Designing an antibody Fv against a phosphoenolpyruvate–glycerone phosphotransferase

The target was a phosphoenolpyruvate–glycerone phosphotransferase from Bacillales, possibly a single domain of it.

Target sequence: MNYVGIVLVSHSSELVSGLKKLLIQVAPQVPIAVAGGTNENEIGTSAEKIKEAIESVYSAKGVAVFVDLGSALMNTELALEWLEGFDNIKIVDAPIVEGAYAGAVASGMGCTLESVLYDASEAKNLVKI

Starting Fv: VH: QVQLQQSGPGLVKPSQTLSLTCAISGDSVTNGYDQWNWIRQSPSRGLEWLGRIYYHEKWYNDYALSVKSRITINPDTSKNQFSLQLNSVTPEDTAVYYCARSLLRLRLVFGIWGQGTLVTVSS VL: DIQMTQSPSSLSASVGDRVTITCRASQTISDKLAWYQQKPGKAPKLLIYAADTLESGVPSRFSGSGSGTDFTLTISSLQPEDFATYYCQQSHKGATFGQGTKVEIK

Backbone model:
């Protein structure tokens, strides 16, 4: 059974490793990969890590990619450039924690990429206070 | 405002190398959000993407299969330019050549074009 | 290579007419389709990207639709300045252009 893959991109490897542990609790069957930090494991991003993370969870169901900050977008877009010809890889415009949580839940229910993206993007409207 | 200005000879003899230059103003050839392309247009083949270069920590290139064995695209960072060299030309390489900018987030979508240079390959 | 088949190759229309141009890809290209306008002696001008997104400054009478393999450019009310040749172009794998559609106003 294939599920929409989840990729978590962050300037901090610890951030996305911890987030993945949280998501596994609610979506244990969903493929989740992380791309945190530079190739040297410093604060930053790596297009190579992002590309490899996407490949590791890719299927015909597609992949939803989440980023921590807008400054991660350049390397994420470059990774997508290197994955020429891959269909159904989308970057979600949502807060990474709330968005990836909603996206992982939808993916674990067997939803399409379109539904996963919709549920995850709605997380930007959540109010905690 | 980003502008592309082309230069180079308009006449090249068969078997020689076609060489064109594209000067960039309002942007940098090393801008990581930009990719620098060459496209040509002939009556027989229409519009044809030839290749691109772009910079992200190092230079990357990507060439169309039809010309891959004969093409080189190089940056010149000191002049803020990039060039096209096409080896071993034949009359079938006669075309209007354009440089063009594409954006990383809109891969191979050509929003800014040079003015075009007619290159005639004549024996 | 992904081949782009454009039709018709030419058409004549009157000012005010609705004009439709189609573009077909030899394999799915998702929404990775752009439309360009080219007037004689000028470089192509980007009109639409991502199948249906208008480039900034392009009049709203231009619209694009489609996904997968079949795409359409529509000019809802043809104007005299719309005389040109129109090209579709895929960017899913490399870049390939259609052979063009010449629109003559008459």
């Amino acid at each position: 059974m294939n599920y929409v893959g989840i990729v978590l991109v962050s300037h901090s490897s610890e951030l996305v490793s911890g987030l993945k542990k949280l998501l596994i609790q609610v979506a244990p069957q969903v493929p989740i990969a992380v791309a945190g930090g530079t190739n040297e494991n410093e604060i930053g991003t790596s297009a190579e890590k992002i590309k490899e993370a996407i490949e590791s969870v890719y299927s015909a169901k597609g992949v939803a990619v989440f980023v921590d900050l807008g400054s991660a977008l350049m390397n994420t877009e470059l990774a997508l450039e290197w994955l020429e010809g891959f269909d159904n890889i989308k970057i979600v415009d949502a807060p990474i924690v709330e968005g990836a949580y909603a996206g992982a839940v939808a993916s674990g229910m067997g939803c399409t990429l379109e539904s996963v993206l919709y549920d995850a993007s709605e997380a930007k409207n959540l109010v905690k206070i | 405002q980003v502008q592309l200005q082309q230069s180079g000879p308009g006449l090249v003899k068969p078997s020689q190398t076609l060489s064109l230059t594209c000067a960039i103003s309002g942007d940098s050839v090393t801008n990581g959000y930009d990719q620098w392309n060459w496209i040509r247009q002939s009556p027989s083949r229409g519009l044809e993407w030839l290749g691109r270069i772009y910079y992200h920590e190092k230079w990357y290139n990507d060439y169309a299969l039809s010309v891959k064995s004969r093409i080189t695209i190089n940056p010149d960072t000191s002049k803020n330019q990039f060039s096209l060299q096409l080896n071993s030309v034949t009359p079938e390489d006669t075309a209007v050549y354009y440089c063009a900018r594409s954006l990383l987030r809109l891969r191979l979508v050509f929003g800014i074009w040079g003015q075009g240079t007619l290159v005639t390959v004549s024996s | 290579d992904i081949q782009m088949t454009q039709s018709p190759s030419s058409l004549s229309a009157s000012v005010g007419d609705r004009v439709t141009i189609t573009c077909r890809a030899s394999q799915t290209i998702s929404d990775k389709l752009a439309w360009y306008q080219q007037k004689p002696g000028k470089a192509p001008k980007l009109l639409i990207y991502a199948a249906d997104t208008l480039e900034s400054g392009v009049p709203s009478r231009f619209s694009g639709s489609g996904s997968g393999t079949d795409f359409t450019l529509t000019i809802s009310s043809l104007q005299p300045e719309d005389f040109a040749t129109y090209y579709c172009q895929q960017s899913h794998k490399g870049a390939t252009f259609g052979q063009g559609t010449k629109v003559e106003i008459k």

The starting design sat across a target helix and the following loop. VH Tyr33, His56 and Leu104 shared the nonpolar patch at Met74 and Leu78, VH Tyr54 and Tyr60 met Trp82, and VH Arg52 and Arg107 formed salt bridges with Glu81. VL CDR-L3 hydrogen-bonded to Glu84, Gly85 and Asp87.

Binder residues are marked VH or VL and numbered sequentially along each chain; unmarked residues are the target's. Each step mutated the template, the best design so far. All structures and binding changes here were predicted, not measured.

Step 1. VH Tyr33→Asp, VH Arg105→Tyr and VL Asp31→Lys greatly reduced predicted binding, leaving no reliable pose. Plausibly, aspartate suited Met74 less than a ring did, tyrosine removed a positive charge near Glu77, and lysine added one near Lys90.

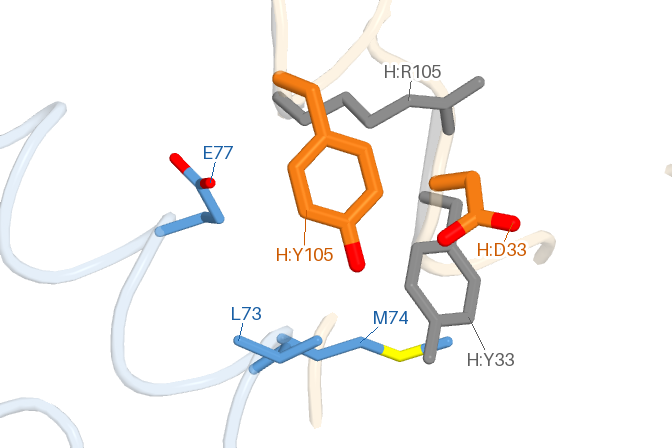
VH Arg105→Tyr and Tyr33→Asp near Leu73, Met74 and Glu77, with old side chains gray, new ones orange and target residues blue. Here and below, any dashes link polar atoms that lie close in one sampled model; some don't hold up in repeat predictions, and the text doesn't count them.

Step 2. VH Arg105→Val, VL His92→Tyr and VL Lys93→Pro were computed to be strongly unfavorable. The old residues had contacted Glu77, Gly85 with Asp87, and Glu84, respectively. No trustworthy pose emerged, but proline might have distorted a loop that bound through its backbone.

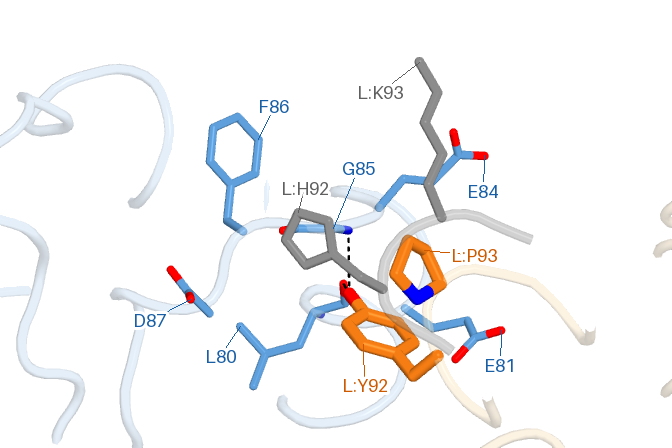
VL His92→Tyr and Lys93→Pro near Glu84, Gly85 and Asp87.

Step 3. With VH Tyr54→His, VL Ser30→Gln and VL Asp31→Leu, predicted binding was sharply reduced and the pose became uncertain. VH Tyr54 had hydrogen-bonded to Trp82, while the VL residues only grazed Asp87 and Lys90. Losing that bond may have mattered, but the cause was unresolved.

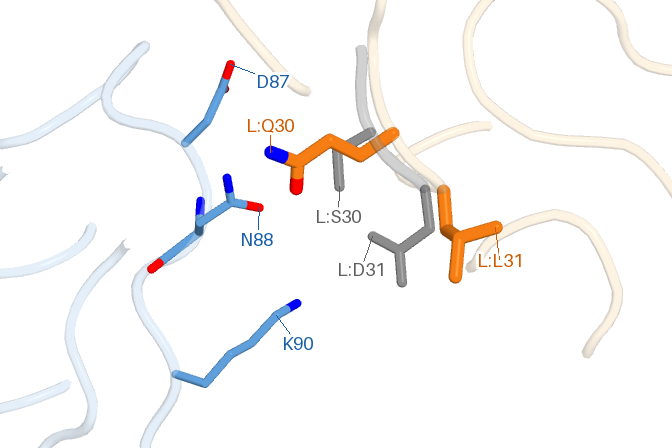
VL Ser30→Gln and Asp31→Leu near Asp87 and Lys90.

Step 4. VH Gly32→Glu, VH Arg107→Tyr and VL Gly94→Phe proved highly unfavorable in the computation, with no dependable pose. Tyrosine could not replace the salt bridge to Glu81, and large side chains at the former glycines may have crowded Met74 and Glu84.

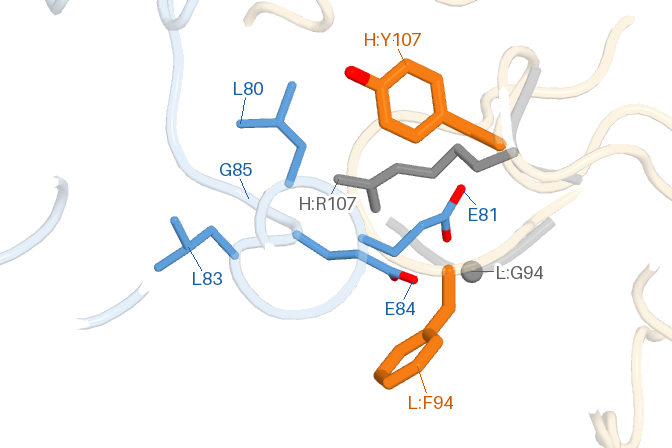
VH Arg107→Tyr and VL Gly94→Phe near Glu81, Glu84 and Gly85.

Step 5. VH Gly32→Ala, VH Arg105→Lys and VL Gly94→Val left predicted binding essentially unchanged. Alanine packed more closely on Met74, lysine added a salt bridge to Glu77, and valine preserved the backbone hydrogen bond to Glu84. The added contacts brought no net benefit, and the starting design remained the template.

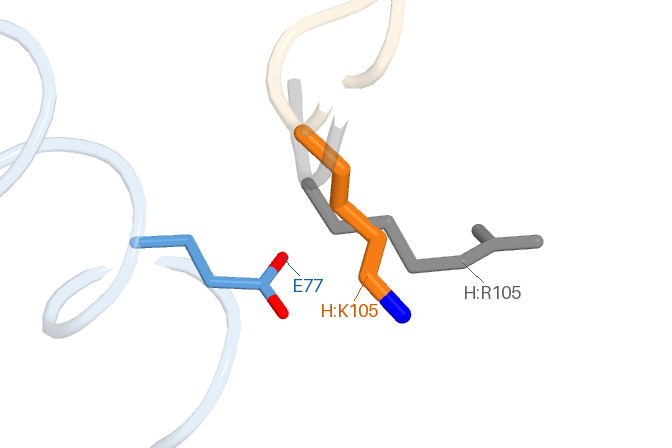
VH Arg105→Lys beside Glu77.

Step 6. VH Gln35→Arg and VL Ser30→Pro improved predicted binding and were carried forward. Where glutamine had hardly reached Glu81, the longer, charged arginine formed a salt bridge, while VH Arg107 lost its own. Proline settled against Asp87, which serine had only brushed. Either mutation could have supplied the gain.

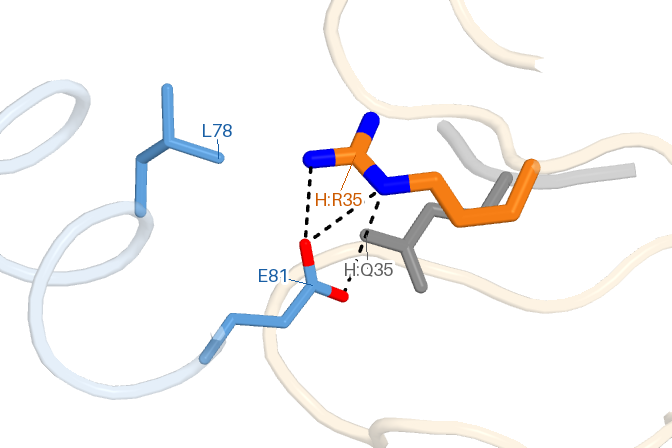
VH Gln35→Arg near Leu78 and Glu81.

Step 7. The combination of VH Leu104→Met, VH Leu108→Lys and VL His92→Tyr was computed to be favorable and became the template. Flexible methionine kept leucine's packing on Glu77 and Glu81 and also reached Met74. Lysine turned a position without steady contact into a salt bridge with Glu84. Tyrosine retained the Gly85 hydrogen bonds, suggesting it had not caused step 2's result alone. VH Arg107 also gained a hydrogen bond to the Leu80 backbone.

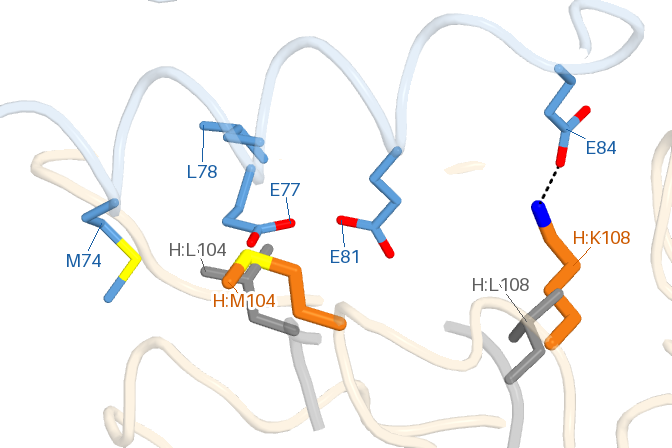
VH Leu104→Met and Leu108→Lys near Met74, Glu77, Glu81 and Glu84.

Step 8. Predicted binding was reduced by VH Tyr33→Glu, Arg35→Met and Arg107→Gly. The Met74 packing, Glu81 salt bridge and Leu80 hydrogen bond all gave way to glancing contacts, and VH Arg105 lost a salt bridge to Glu77. Removing two positive charges while adding a negative one probably suited this acidic surface poorly.

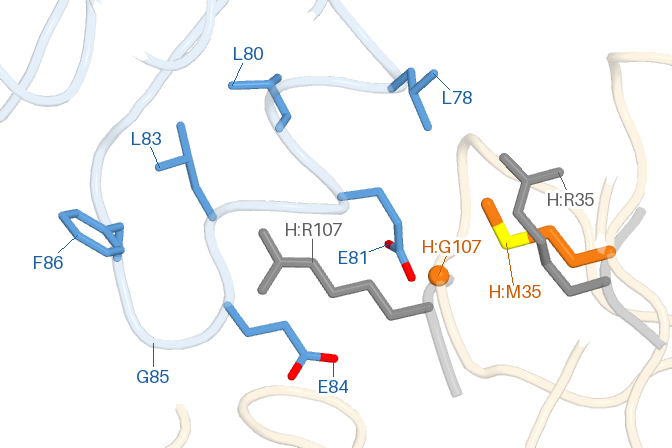
VH Arg107→Gly and Arg35→Met near Leu78, Leu80 and Glu81.

Step 9. VH Arg35→Ser, VH Arg52→Pro and VL Tyr92→Met brought a large reduction in predicted binding. No credible pose remained. Both arginines that paired with Glu81 were gone, a likely cause, although proline could also have disturbed CDR-H2 and methionine the fit at Gly85.

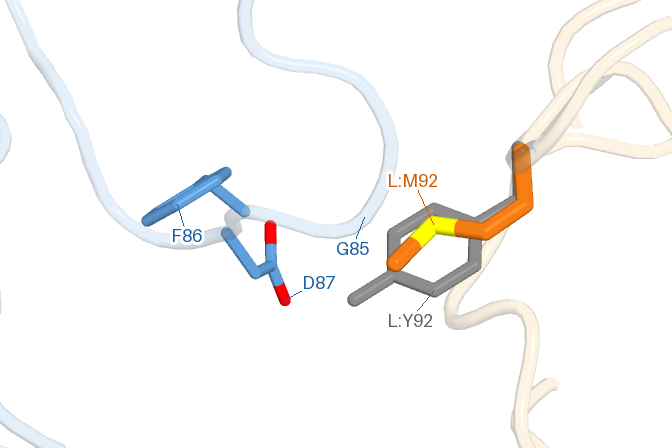
VL Tyr92→Met, laid onto the earlier design's pose, near Gly85, Phe86 and Asp87.

Step 10. After VH His56→Tyr and VL Glu55→Gln, predicted binding was about the same, so neither was kept. Tyrosine still covered Met74 and Leu78 but lost histidine's hydrogen bond to Asn75. New links from VH Lys58 to Glu48 and VL Tyr92 to Asp87 may have compensated. VL position 55 made no lasting contact either way.

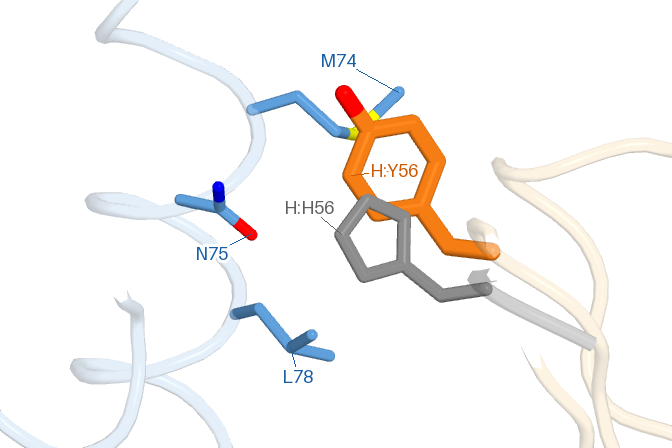
VH His56→Tyr near Met74, Asn75 and Leu78.

Step 11. VH Arg35→Lys, His56→Asn and Arg107→Lys greatly reduced predicted binding. VH Lys35 still paired with Glu81, and VH Asn56 still bonded to Asn75 but no longer covered Met74. The Leu80 hydrogen bond and the VH Arg105 bridge to Glu77 disappeared. Charge was conserved, so shape and hydrogen-bonding geometry apparently mattered too.

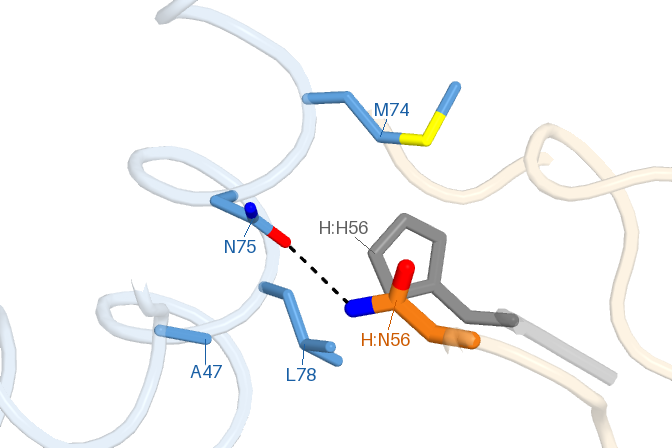
VH His56→Asn near Met74, Asn75 and Leu78.

Step 12. Together, VH Tyr33→Leu, VH Arg35→Met and VL Pro30→Tyr were computed to be very unfavorable. Leucine still touched Met74, and tyrosine added a hydrogen bond to Asp87. Methionine could only pack on Glu81, though VH Arg107 resumed its salt bridge there. VH Met104 left Met74, VH Arg105 lost its Glu77 bridge, and VL Lys32 approached the like-charged Lys90, perhaps outweighing the gains.

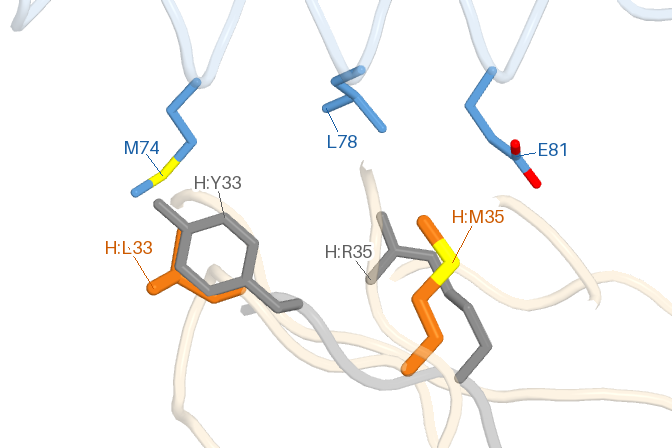
VH Arg35→Met and Tyr33→Leu near Met74, Leu78 and Glu81.

Step 13. VH His56→Tyr with VL Thr53→Asn made no appreciable difference to predicted binding, and the template stood. As in step 10, the Asn75 hydrogen bond was exchanged for links elsewhere to Glu48 and Asp87. Neither residue at VL position 53 steadily touched the target.

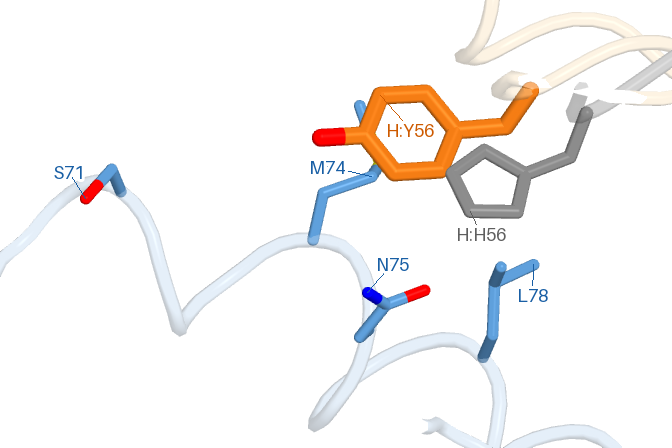
VH His56→Tyr near Ser71, Met74, Asn75 and Leu78.

Step 14. VH Gly32→Ala, Tyr54→Gln and His56→Tyr improved predicted binding and were adopted. Glutamine kept the Trp82 hydrogen bond and packed on that ring instead of Leu78. VH Tyr56 spanned Met74, Asn75 and Leu78, while alanine, like glycine, only skimmed Met74. The Glu48 and Asp87 links reappeared, although VH Arg105 left Glu77, VL Pro30 left Asp87, and VH Asp62 neared the like-charged Glu84. Since the other two mutations had appeared in neutral steps, glutamine may have made the difference, perhaps by making room for VH Tyr56.

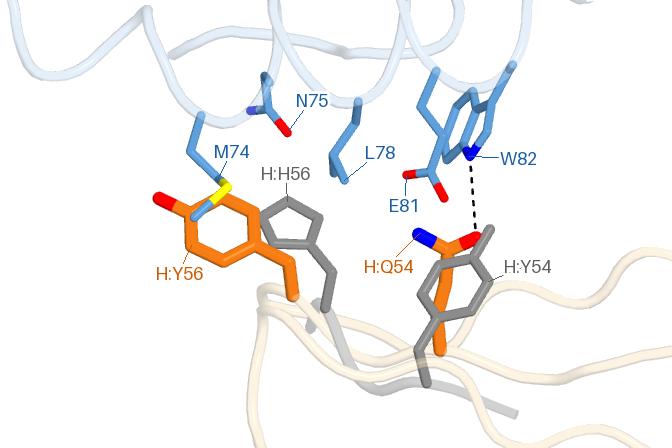
VH His56→Tyr and Tyr54→Gln near Met74, Asn75, Leu78 and Trp82.

The best design combined the mutations of steps 6, 7 and 14. Its predicted binding was greatly improved over the start, with a confidently modelled interface.

Final Fv: VH: QVQLQQSGPGLVKPSQTLSLTCAISGDSVTNAYDRWNWIRQSPSRGLEWLGRIQYYEKWYNDYALSVKSRITINPDTSKNQFSLQLNSVTPEDTAVYYCARSLMRLRKVFGIWGQGTLVTVSS VL: DIQMTQSPSSLSASVGDRVTITCRASQTIPDKLAWYQQKPGKAPKLLIYAADTLESGVPSRFSGSGSGTDFTLTISSLQPEDFATYYCQQSYKGATFGQGTKVEIK

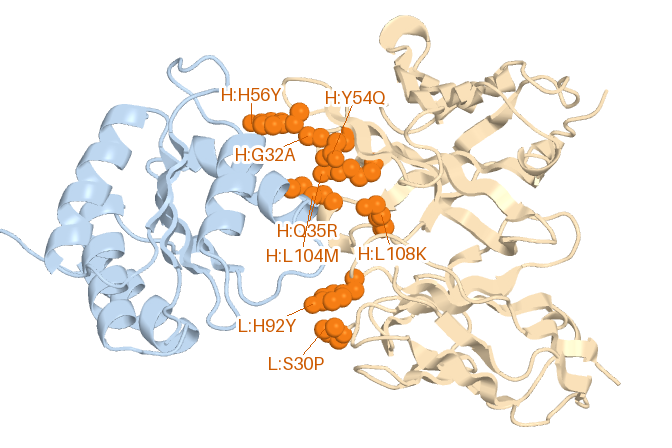
The final complex, with the target pale blue, the binder pale orange and side chains differing from the start as orange spheres.

The predictions favored positive charges facing the target's glutamates: VH Arg35 and Arg52 at Glu81, VH Lys108 at Glu84 and VH Lys58 at Glu48, with VH Arg107 bonding to the Leu80 backbone. They favored aromatic or nonpolar cover for Met74 and Leu78 from VH Tyr33, Tyr56 and Met104. Trp82 suited a hydrogen-bonding partner and a ring, VH Gln54 and Tyr60, while the Glu84–Asp87 loop suited backbone hydrogen bonds from VL positions 92 and 94.

The predictions disfavored designs that replaced VH Arg35, Arg52 or Arg107, put acids beside Met74, or introduced proline at VH 52 or VL 93. Each of those mutations came with others, so its individual cost remained an inference.